The binder covers a surface made of exposed strands, their adjoining loops and an acidic helix on the target, a HicB-like antitoxin domain protein. Nothing here is measured in the laboratory: structures and binding effects alike are computed predictions.

Target sequence: MRKVIQFSIYKGDLYYVAEGINIPVVTQGKTLDELINNLKEALQLFLEDEDLSKYDIQTNPAIIANIELNNLIYA

Starting antibody Fv: VH: QVQLVQSGAEVKKPGSSVKVSCKASGGTFRKHDIHWVRQAPGQGLEWIGRINPRNGNTNYNQKFKGRATITADKSTSTAYMELSSLRSEDTAVYYCARLGPTRVEGSHYWGQGTLVTVSS VL: QIQLTQSPSSLSASVGDRVTITCSASSSVVLLYWYQQKPGKAPKAWIYYTSNLESGVPSRFSGSGSGTDYTLTISSLQPEDFATYYCQQYEGFRATFGGGTKVEIK

Co-folded model of the target and the binder:
């Protein structure tokens, strides 16, 4: 099975950050909603010019984001 | 290869305004935010603001809010920065630049600079 | 808004010396870049995303750091390295610059 586009999403000190795991895309947003919108824009622009096979990614790939959750209380 | 080519030097009187242009070549204007940065003689780099040329959204350094206006014209691949109510301390070289988030080589680059001199 | 403090503001060193320039951020950053600027010229992209050299940058340059503390190192200073170096962070569509470090050859 060919790889999909993968991101790591986490909150930095001031902004949410999305970093590509298997592609060289990074973006930020003040809220998660803003981050997701910025990520879609950054991905759209990246995809216009890139051959995804260079990254071992299938055509018309799904996008998976791993979101770090903070402030959970563990028993 | 992308280039940012700026308008020529200007001499202005206090109280007037200046509008500097920045034309992108190479067909990538819409893909990148355009930032404006100035450098007074012998001083460091000072960020003025940026524009998203796709939707017109802007952000400004609070120091320049109310005096700086950044615009973009997609049809000519040109961004503009207008600074009003000029003072002698606004004398600087004004740069346009691509400074967006990147992990890719060659993604950050600067125009040649536009000297704006404010003197009575 | 994040402030970047560069240290030192200027230095003099001999050809062959190791030179280290620091950039400290007021809060944690992810996107950190370095520029070289020679007198009368626009800044030139030098190091992107902390540690990656731009095309044409000699291998004697390196960048490192994370969080609030970043460095640019020149392992063996050459006459052509005489310039001012700026760090820059990108956060929330805003760019901020360090105050610059002027490197002079003794």
């Amino acid at each position: 099975m060919r790889k999909v586009i993968q991101f790591s999403i986490y909150k930095g000190d001031l902004y949410y950050v999305a970093e590509g795991i298997n592609i060289p895309v990074v973006t930020q947003g003040k809220t998660l909603d803003e981050l997701i919108n910025n990520l879609k824009e950054a991905l759209q622009l990246f995809l216009e010019d890139e051959d995804l096979s260079k990254y071992d990614i299938q055509t018309n790939p799904a996008i998976i984001a791993n979101i770090e959750l903070n402030n959970l209380i563990y028993a | 290869q992308v280039q940012l080519v700026q308008s020529g030097a200007e001499v202005k009187k206090p109280g007037s305004s200046v509008k500097v242009s920045c034309k992108a070549s190479g067909g990538t204007f819409r893909k990148h935010d355009i930032h404006w940065v100035r450098q007074a003689p012998g001083q460091g780099l000072e960020w003025i603001g940026r524009i998203n040329p796709r939707n017109g959204n802007t952000n400004y350094n609070q120091k320049f809010k109310g005096r700086a206006t950044i615009t973009a014209d997609k049809s000519t691949s040109t961004a503009y920065m207008e600074l009003s109510s000029l003072r002698s301390e606004d004398t600087a070289v004004y740069y346009c630049a691509r400074l967006g988030p990147t992990r890719v080589e060659g993604s950050h680059y600067w125009g040649q600079g536009t000297l704006v001199t404010v003197s009575s | 808004q994040i402030q970047l403090t560069q240290s030192p503001s200027s230095l003099s060193a001999s050809v062959g010396d190791r030179v280290t320039i620091t950039c400290s951020a007021s809060s944690s950053v992810v996107l950190l870049y370095w520029y070289q600027q020679k007198p009368g010229k626009a800044p030139k992209a030098w190091i992107y995303y902390t540690s990656n050299l731009e095309s044409g940058v000699p291998s004697r340059f390196s960048g490192s750091g994370s969080g609030t503390d970043y460095t640019l190192t020149i392992s063996s200073l050459q006459p052509e390295d005489f310039a001012t170096y700026y760090c820059q962070q990108y956060e929330g569509f805003r760019a901020t610059f360090g105050g610059g470090t002027k490197v002079e050859i003794k």

Numbering runs sequentially along each chain, not by an antibody scheme. Binder residues are labelled heavy or light, and unlabelled residues belong to the target.

At the start, heavy R30, K31 and R54 form salt bridges with the target's E48, D49 and E41, respectively. Heavy P101 and light L31 rest on V26, while light S28 and light G92 hydrogen-bond to D13 and Q28. Each mutant is compared with the parent, the best design so far.

## Mutant 1

The swaps are heavy K31N, heavy H32R and heavy V104S. The lysine pairs with D49, the histidine has no lasting contact, and the valine grazes P24.

The score is about level, so the parent stays. In a shifted pose, heavy R32 takes over the bridge to D49, while the asparagine and serine only skim the target. Moving the positive charge one position along may compensate for the lost lysine.

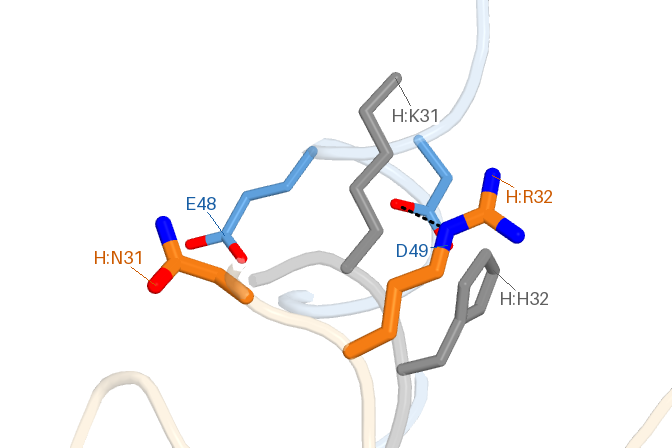
Heavy K31N and heavy H32R near E48 and D49, with the old binder laid onto the new pose, old side chains gray, new ones orange and target residues blue. Dashes in these pictures mark polar contacts in a single prediction; the text follows the consensus of the predictions, so the two can differ.

## Mutant 2

Heavy K31F replaces the partner of D49. Heavy R103D and light F93I alter residues that brush P24 and the patch of Q28, E34 and N38, respectively.

This mutant is inferior by the score. It has no reliable pose, so contacts cannot explain why, though losing two positive charges and adding a negative one plausibly suits an acidic surface poorly.

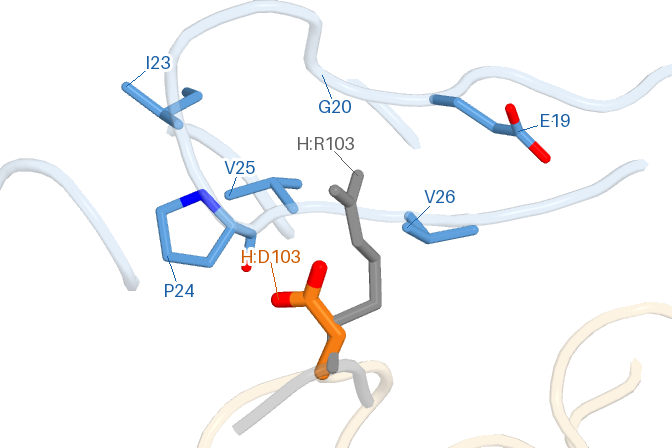
Heavy R103D, with E19, G20, I23 and P24.

## Mutant 3

Heavy R30K and heavy K31N change the partners of E48 and D49, and light Y90N replaces a ring at the fringe of Q28.

By the score, the result is inferior, and its placement is uncertain. Unlike mutant 1, it adds no arginine to cover for the missing charge at heavy position 31, which may contribute.

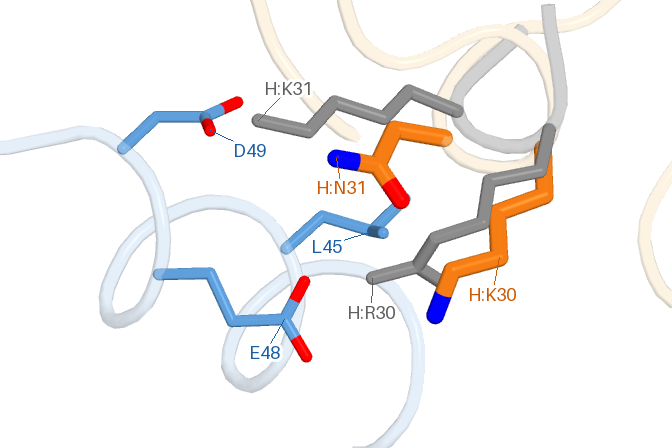
Heavy K31N and heavy R30K, with L45, E48 and D49.

## Mutant 4

Here heavy K31R joins heavy P101I and light Y49N. The lysine bridges to D49, the proline lies on V26, and the tyrosine has no steady partner.

The score hardly moves, and the parent is kept. Heavy R31 preserves the bridge, heavy I101 spreads across V26, T27 and Q28, and heavy R103 pairs with E19. The added contacts bring no clear predicted benefit.

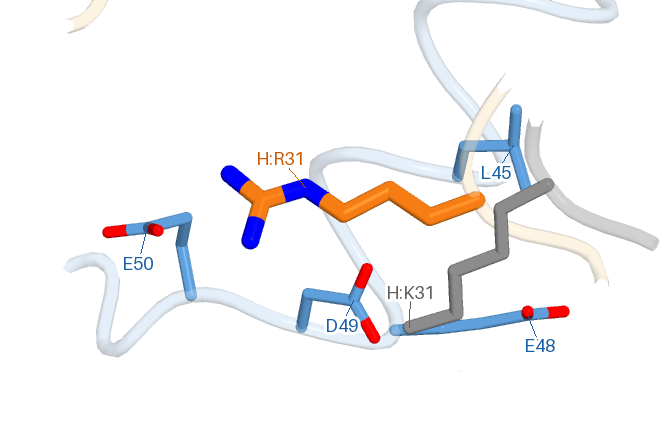
Heavy K31R, with E48, D49 and E50.

## Mutant 5

Heavy R30K alters the partner of E48, light L31D replaces a leucine on V26, and light F93R replaces a ring loosely touching Q28, E34 and N38.

The combination proves inferior by the score and yields no trustworthy pose. A carboxylate against hydrophobic V26 could be costly, but that swap is not tested alone.

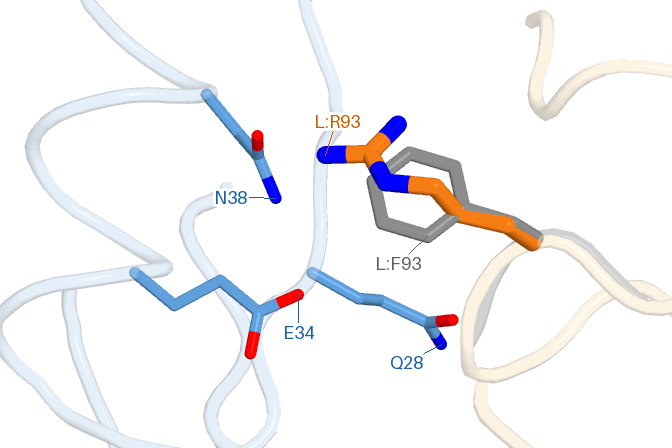
Light F93R near Q28, E34 and N38, with the mutant laid onto the parent's pose.

## Mutant 6

Heavy G100R and heavy T102V change two CDR-H3 residues without stable contacts. Light S28Y replaces a serine that sits against D13 and bonds to it through the backbone.

The mutant is far superior by the score and becomes the parent. The pose shifts: heavy R100 bridges to D49 and E50, heavy V102 covers P24 and V25, and light Y28 lies against Y10 and G12. Heavy R50 now pairs with E41, and heavy R54 moves to E48, while heavy R30 and heavy K31 lose their bridges. Matching charge to the acidic patch and nonpolar bulk to the loops probably helps, although the swaps share the credit.

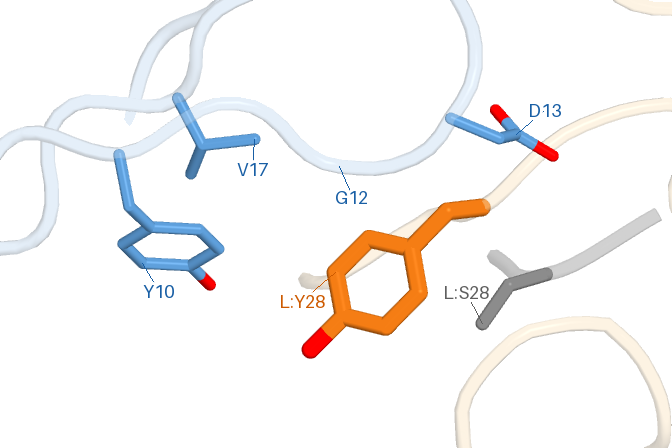
Light S28Y, with Y10, G12, D13 and V17.

## Mutant 7

The swaps are heavy R54Y, heavy P101V and heavy V104T. The arginine touches Q44 and pairs with E48, the proline shares a backbone hydrogen bond with V26, and the valine rests on P24.

The score places this mutant far below the parent, as markedly inferior. Heavy Y54 meets E41, Q44 and L45 in an altered pose, heavy R50 loses E41, and both new CDR-H3 residues scarcely reach the target. The disturbance seems to spread well beyond one salt bridge.

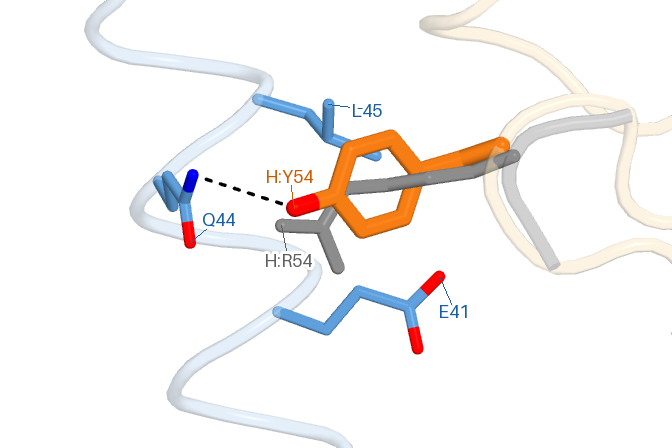
Heavy R54Y near E41, Q44 and L45, with the old binder laid onto the new pose.

## Mutant 8

Light Y28S removes the ring from Y10 and G12. It comes with heavy T28S, at a position without steady contact, and light Y90F, at one grazing Q28.

Mutant and parent are comparable by the score, so the parent remains. Light S28 hydrogen-bonds to D13, heavy S28 bonds to D49, and heavy R30 regains E48. Either the ring is dispensable or these gains offset its loss.

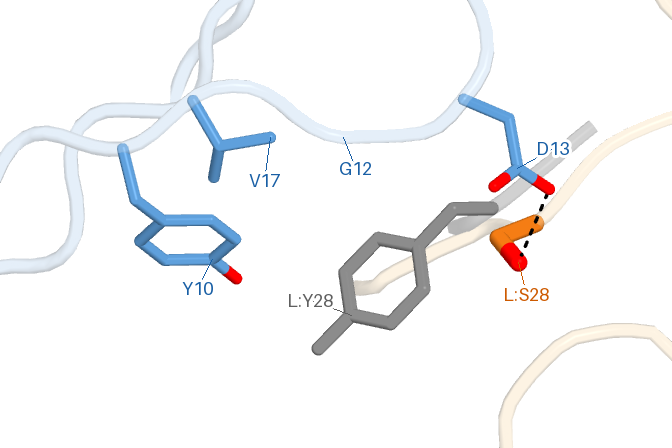
Light Y28S, with Y10, G12, D13 and V17.

## Mutant 9

Heavy R54K changes the partner of E48, heavy N55G removes a side chain brushing E41, and light Y49D alters one with no regular contact.

The score is essentially unchanged, and the swaps are dropped. Heavy K54 still pairs with E48, suggesting that either basic residue serves. Heavy R103 trades its bonds to G20 and I23 for a bridge to E19.

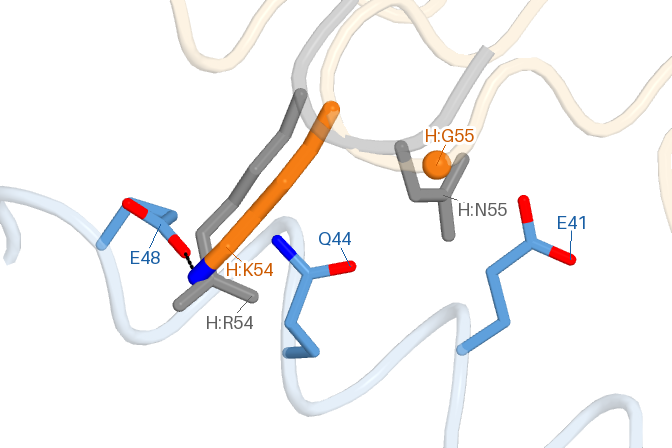
Heavy R54K and heavy N55G, with E41, Q44 and E48.

## Mutant 10

This mutant combines heavy R103K, light S27D and light F93P. The arginine bonds to the backbone of G20, I23 and P24, the serine bonds to D13, and the phenylalanine now lies on N38, E41 and A42.

It is inferior by the score. Heavy K103 keeps P24 and gains E19 but loses the other backbone bonds. Light D27 makes new hydrogen bonds yet brings its charge close to D13, and light P93 nearly leaves the helix. Lost bonds, repulsion and lost packing could each contribute.

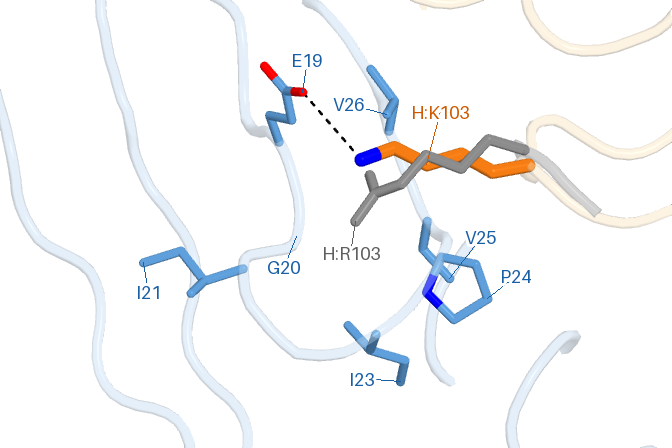
Heavy R103K, with E19, G20, I23 and P24.

## Mutant 11

Heavy K31N changes a residue lying on E48 and D49. Heavy V102T alters the contact with P24 and V25, and light Y28S that with Y10 and G12.

An inferior score follows. Heavy N31 and heavy T102 make only glancing contacts, while light S28 bonds to D13. Since mutant 8 tolerates light Y28S, suspicion falls on the heavy swaps; threonine's hydroxyl may fit the nonpolar patch less well.

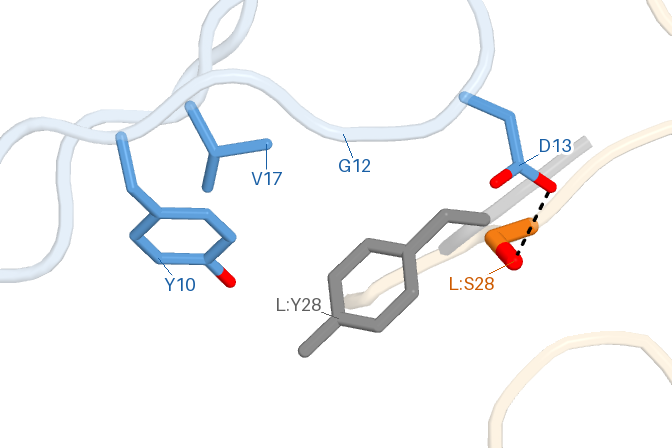
Light Y28S beside Y10, G12, D13 and V17.

## Mutant 12

Heavy P101V and heavy V104T return, now with light Y90L. The old residues respectively bond to the V26 backbone, rest on P24 and graze Q28.

Superior by the score, this mutant becomes the parent. Heavy V101 keeps the backbone bond and reaches A42, heavy T104 stays on P24, and light L90 remains marginal. Nearby, light G92 gains a backbone bond with Q28. A closer fit to strand and helix may explain the gain. The contrast with mutant 7 points to heavy R54Y as the trouble there, though light Y90L also differs.

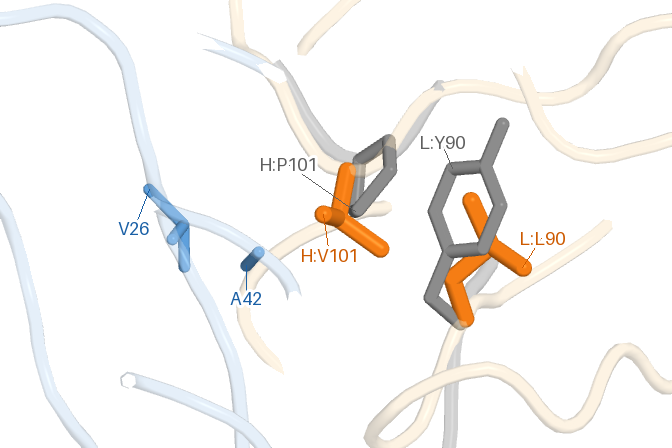
Heavy P101V and light Y90L, with V26 and A42.

## Mutant 13

Heavy R50Y replaces the partner of E41, and heavy R103S the arginine bonded to G20, I23 and P24. Light Y28A removes a ring covering Y10, G12 and V17.

By the score, the mutant is far inferior. The pose moves, heavy Y50 finds no steady partner, heavy S103 only skims P24, and light A28 retains just a backbone bond to D13. Removing several anchors together probably unseats the binder.

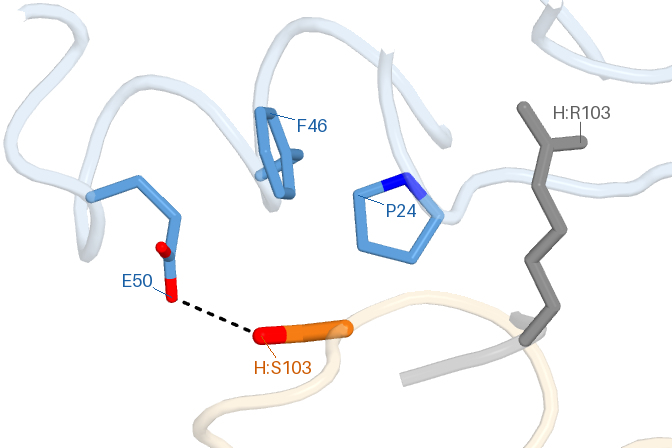
Heavy R103S near P24, F46 and E50, with the old binder laid onto the new pose.

## Mutant 14

The swaps are heavy K31D, light L31F and light F93L. The lysine contacts E48 and D49, the leucine V26, and the phenylalanine N38, E41 and A42.

This set is far inferior by the score, with no dependable pose to inspect. Repulsion between the aspartate and the acidic helix is plausible, but altered packing at either light position may also matter.

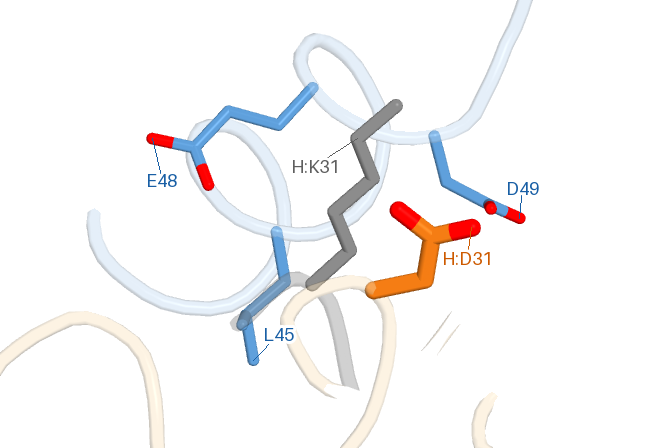
Heavy K31D near L45, E48 and D49, with the mutant laid onto the parent's pose.

## Mutant 15

Heavy R50Y and heavy R54G replace the arginines paired with E41 and E48. Light S27A removes a hydroxyl from a residue bonded to D13.

The score shows a near tie, and the parent stands. Heavy Y50 hydrogen-bonds to E41, heavy G54 loses contact, and light A27 rests on L14 and Y15. A bridge from heavy R98 to D49 may compensate. Tolerance of heavy R50Y here suggests that mutant 13 suffers more from its other swaps.

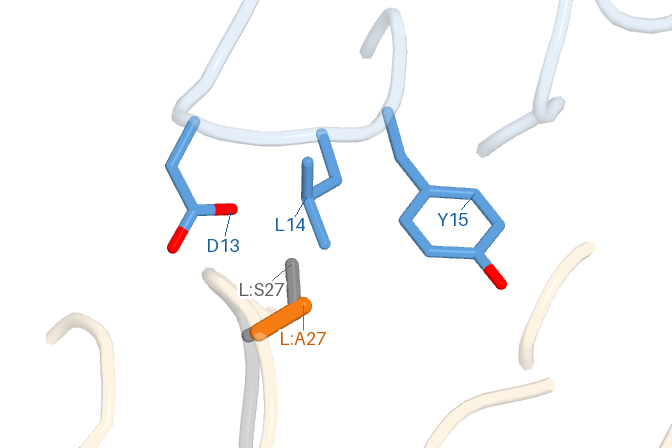
Light S27A, with D13, L14 and Y15.

## What the target asks of a binder

The best design is mutant 12, which carries heavy G100R, P101V, T102V and V104T with light S28Y and Y90L. It is far superior to the start by the score, and its interface is predicted with moderate confidence.

Final sequence: VH: QVQLVQSGAEVKKPGSSVKVSCKASGGTFRKHDIHWVRQAPGQGLEWIGRINPRNGNTNYNQKFKGRATITADKSTSTAYMELSSLRSEDTAVYYCARLRVVRTEGSHYWGQGTLVTVSS VL: QIQLTQSPSSLSASVGDRVTITCSASSYVVLLYWYQQKPGKAPKAWIYYTSNLESGVPSRFSGSGSGTDYTLTISSLQPEDFATYYCQQLEGFRATFGGGTKVEIK

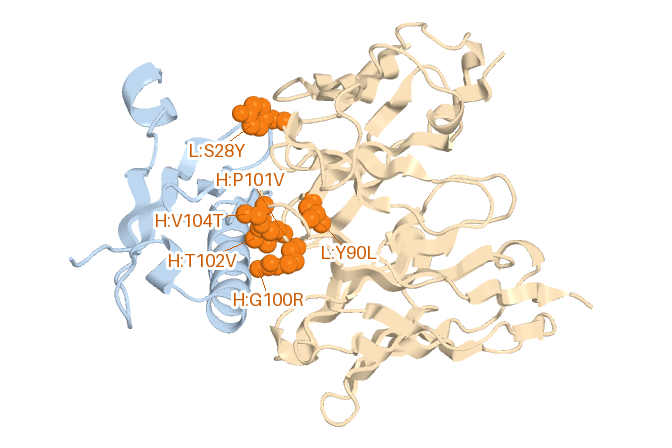
The final complex, with the target pale blue, the binder pale orange and side chains that differ from the start as orange spheres.

The predictions favor a CDR-H3 that combines charge, packing and backbone bonds: arginine at heavy 100 for D49 and E50, valines at heavy 101 and 102 for A42 and the stretch from P24 to V26, and arginine at heavy 103 for the backbone of G20 and I23. On the light chain, they favor keeping leucine at 31 against V26 and phenylalanine at 93 against the helix. Tyrosine at light 28 fits over Y10, though serine can serve in some company.

Along the acidic helix, they favor a positive charge at or beside heavy 31, while the bridges from heavy 50 and 54 appear replaceable. Because swaps always come in groups, these assignments remain inferences. The predictions argue against acidic side chains facing D13, V26, E48 or D49, against tyrosine at heavy 54, and against stripping several anchors at once.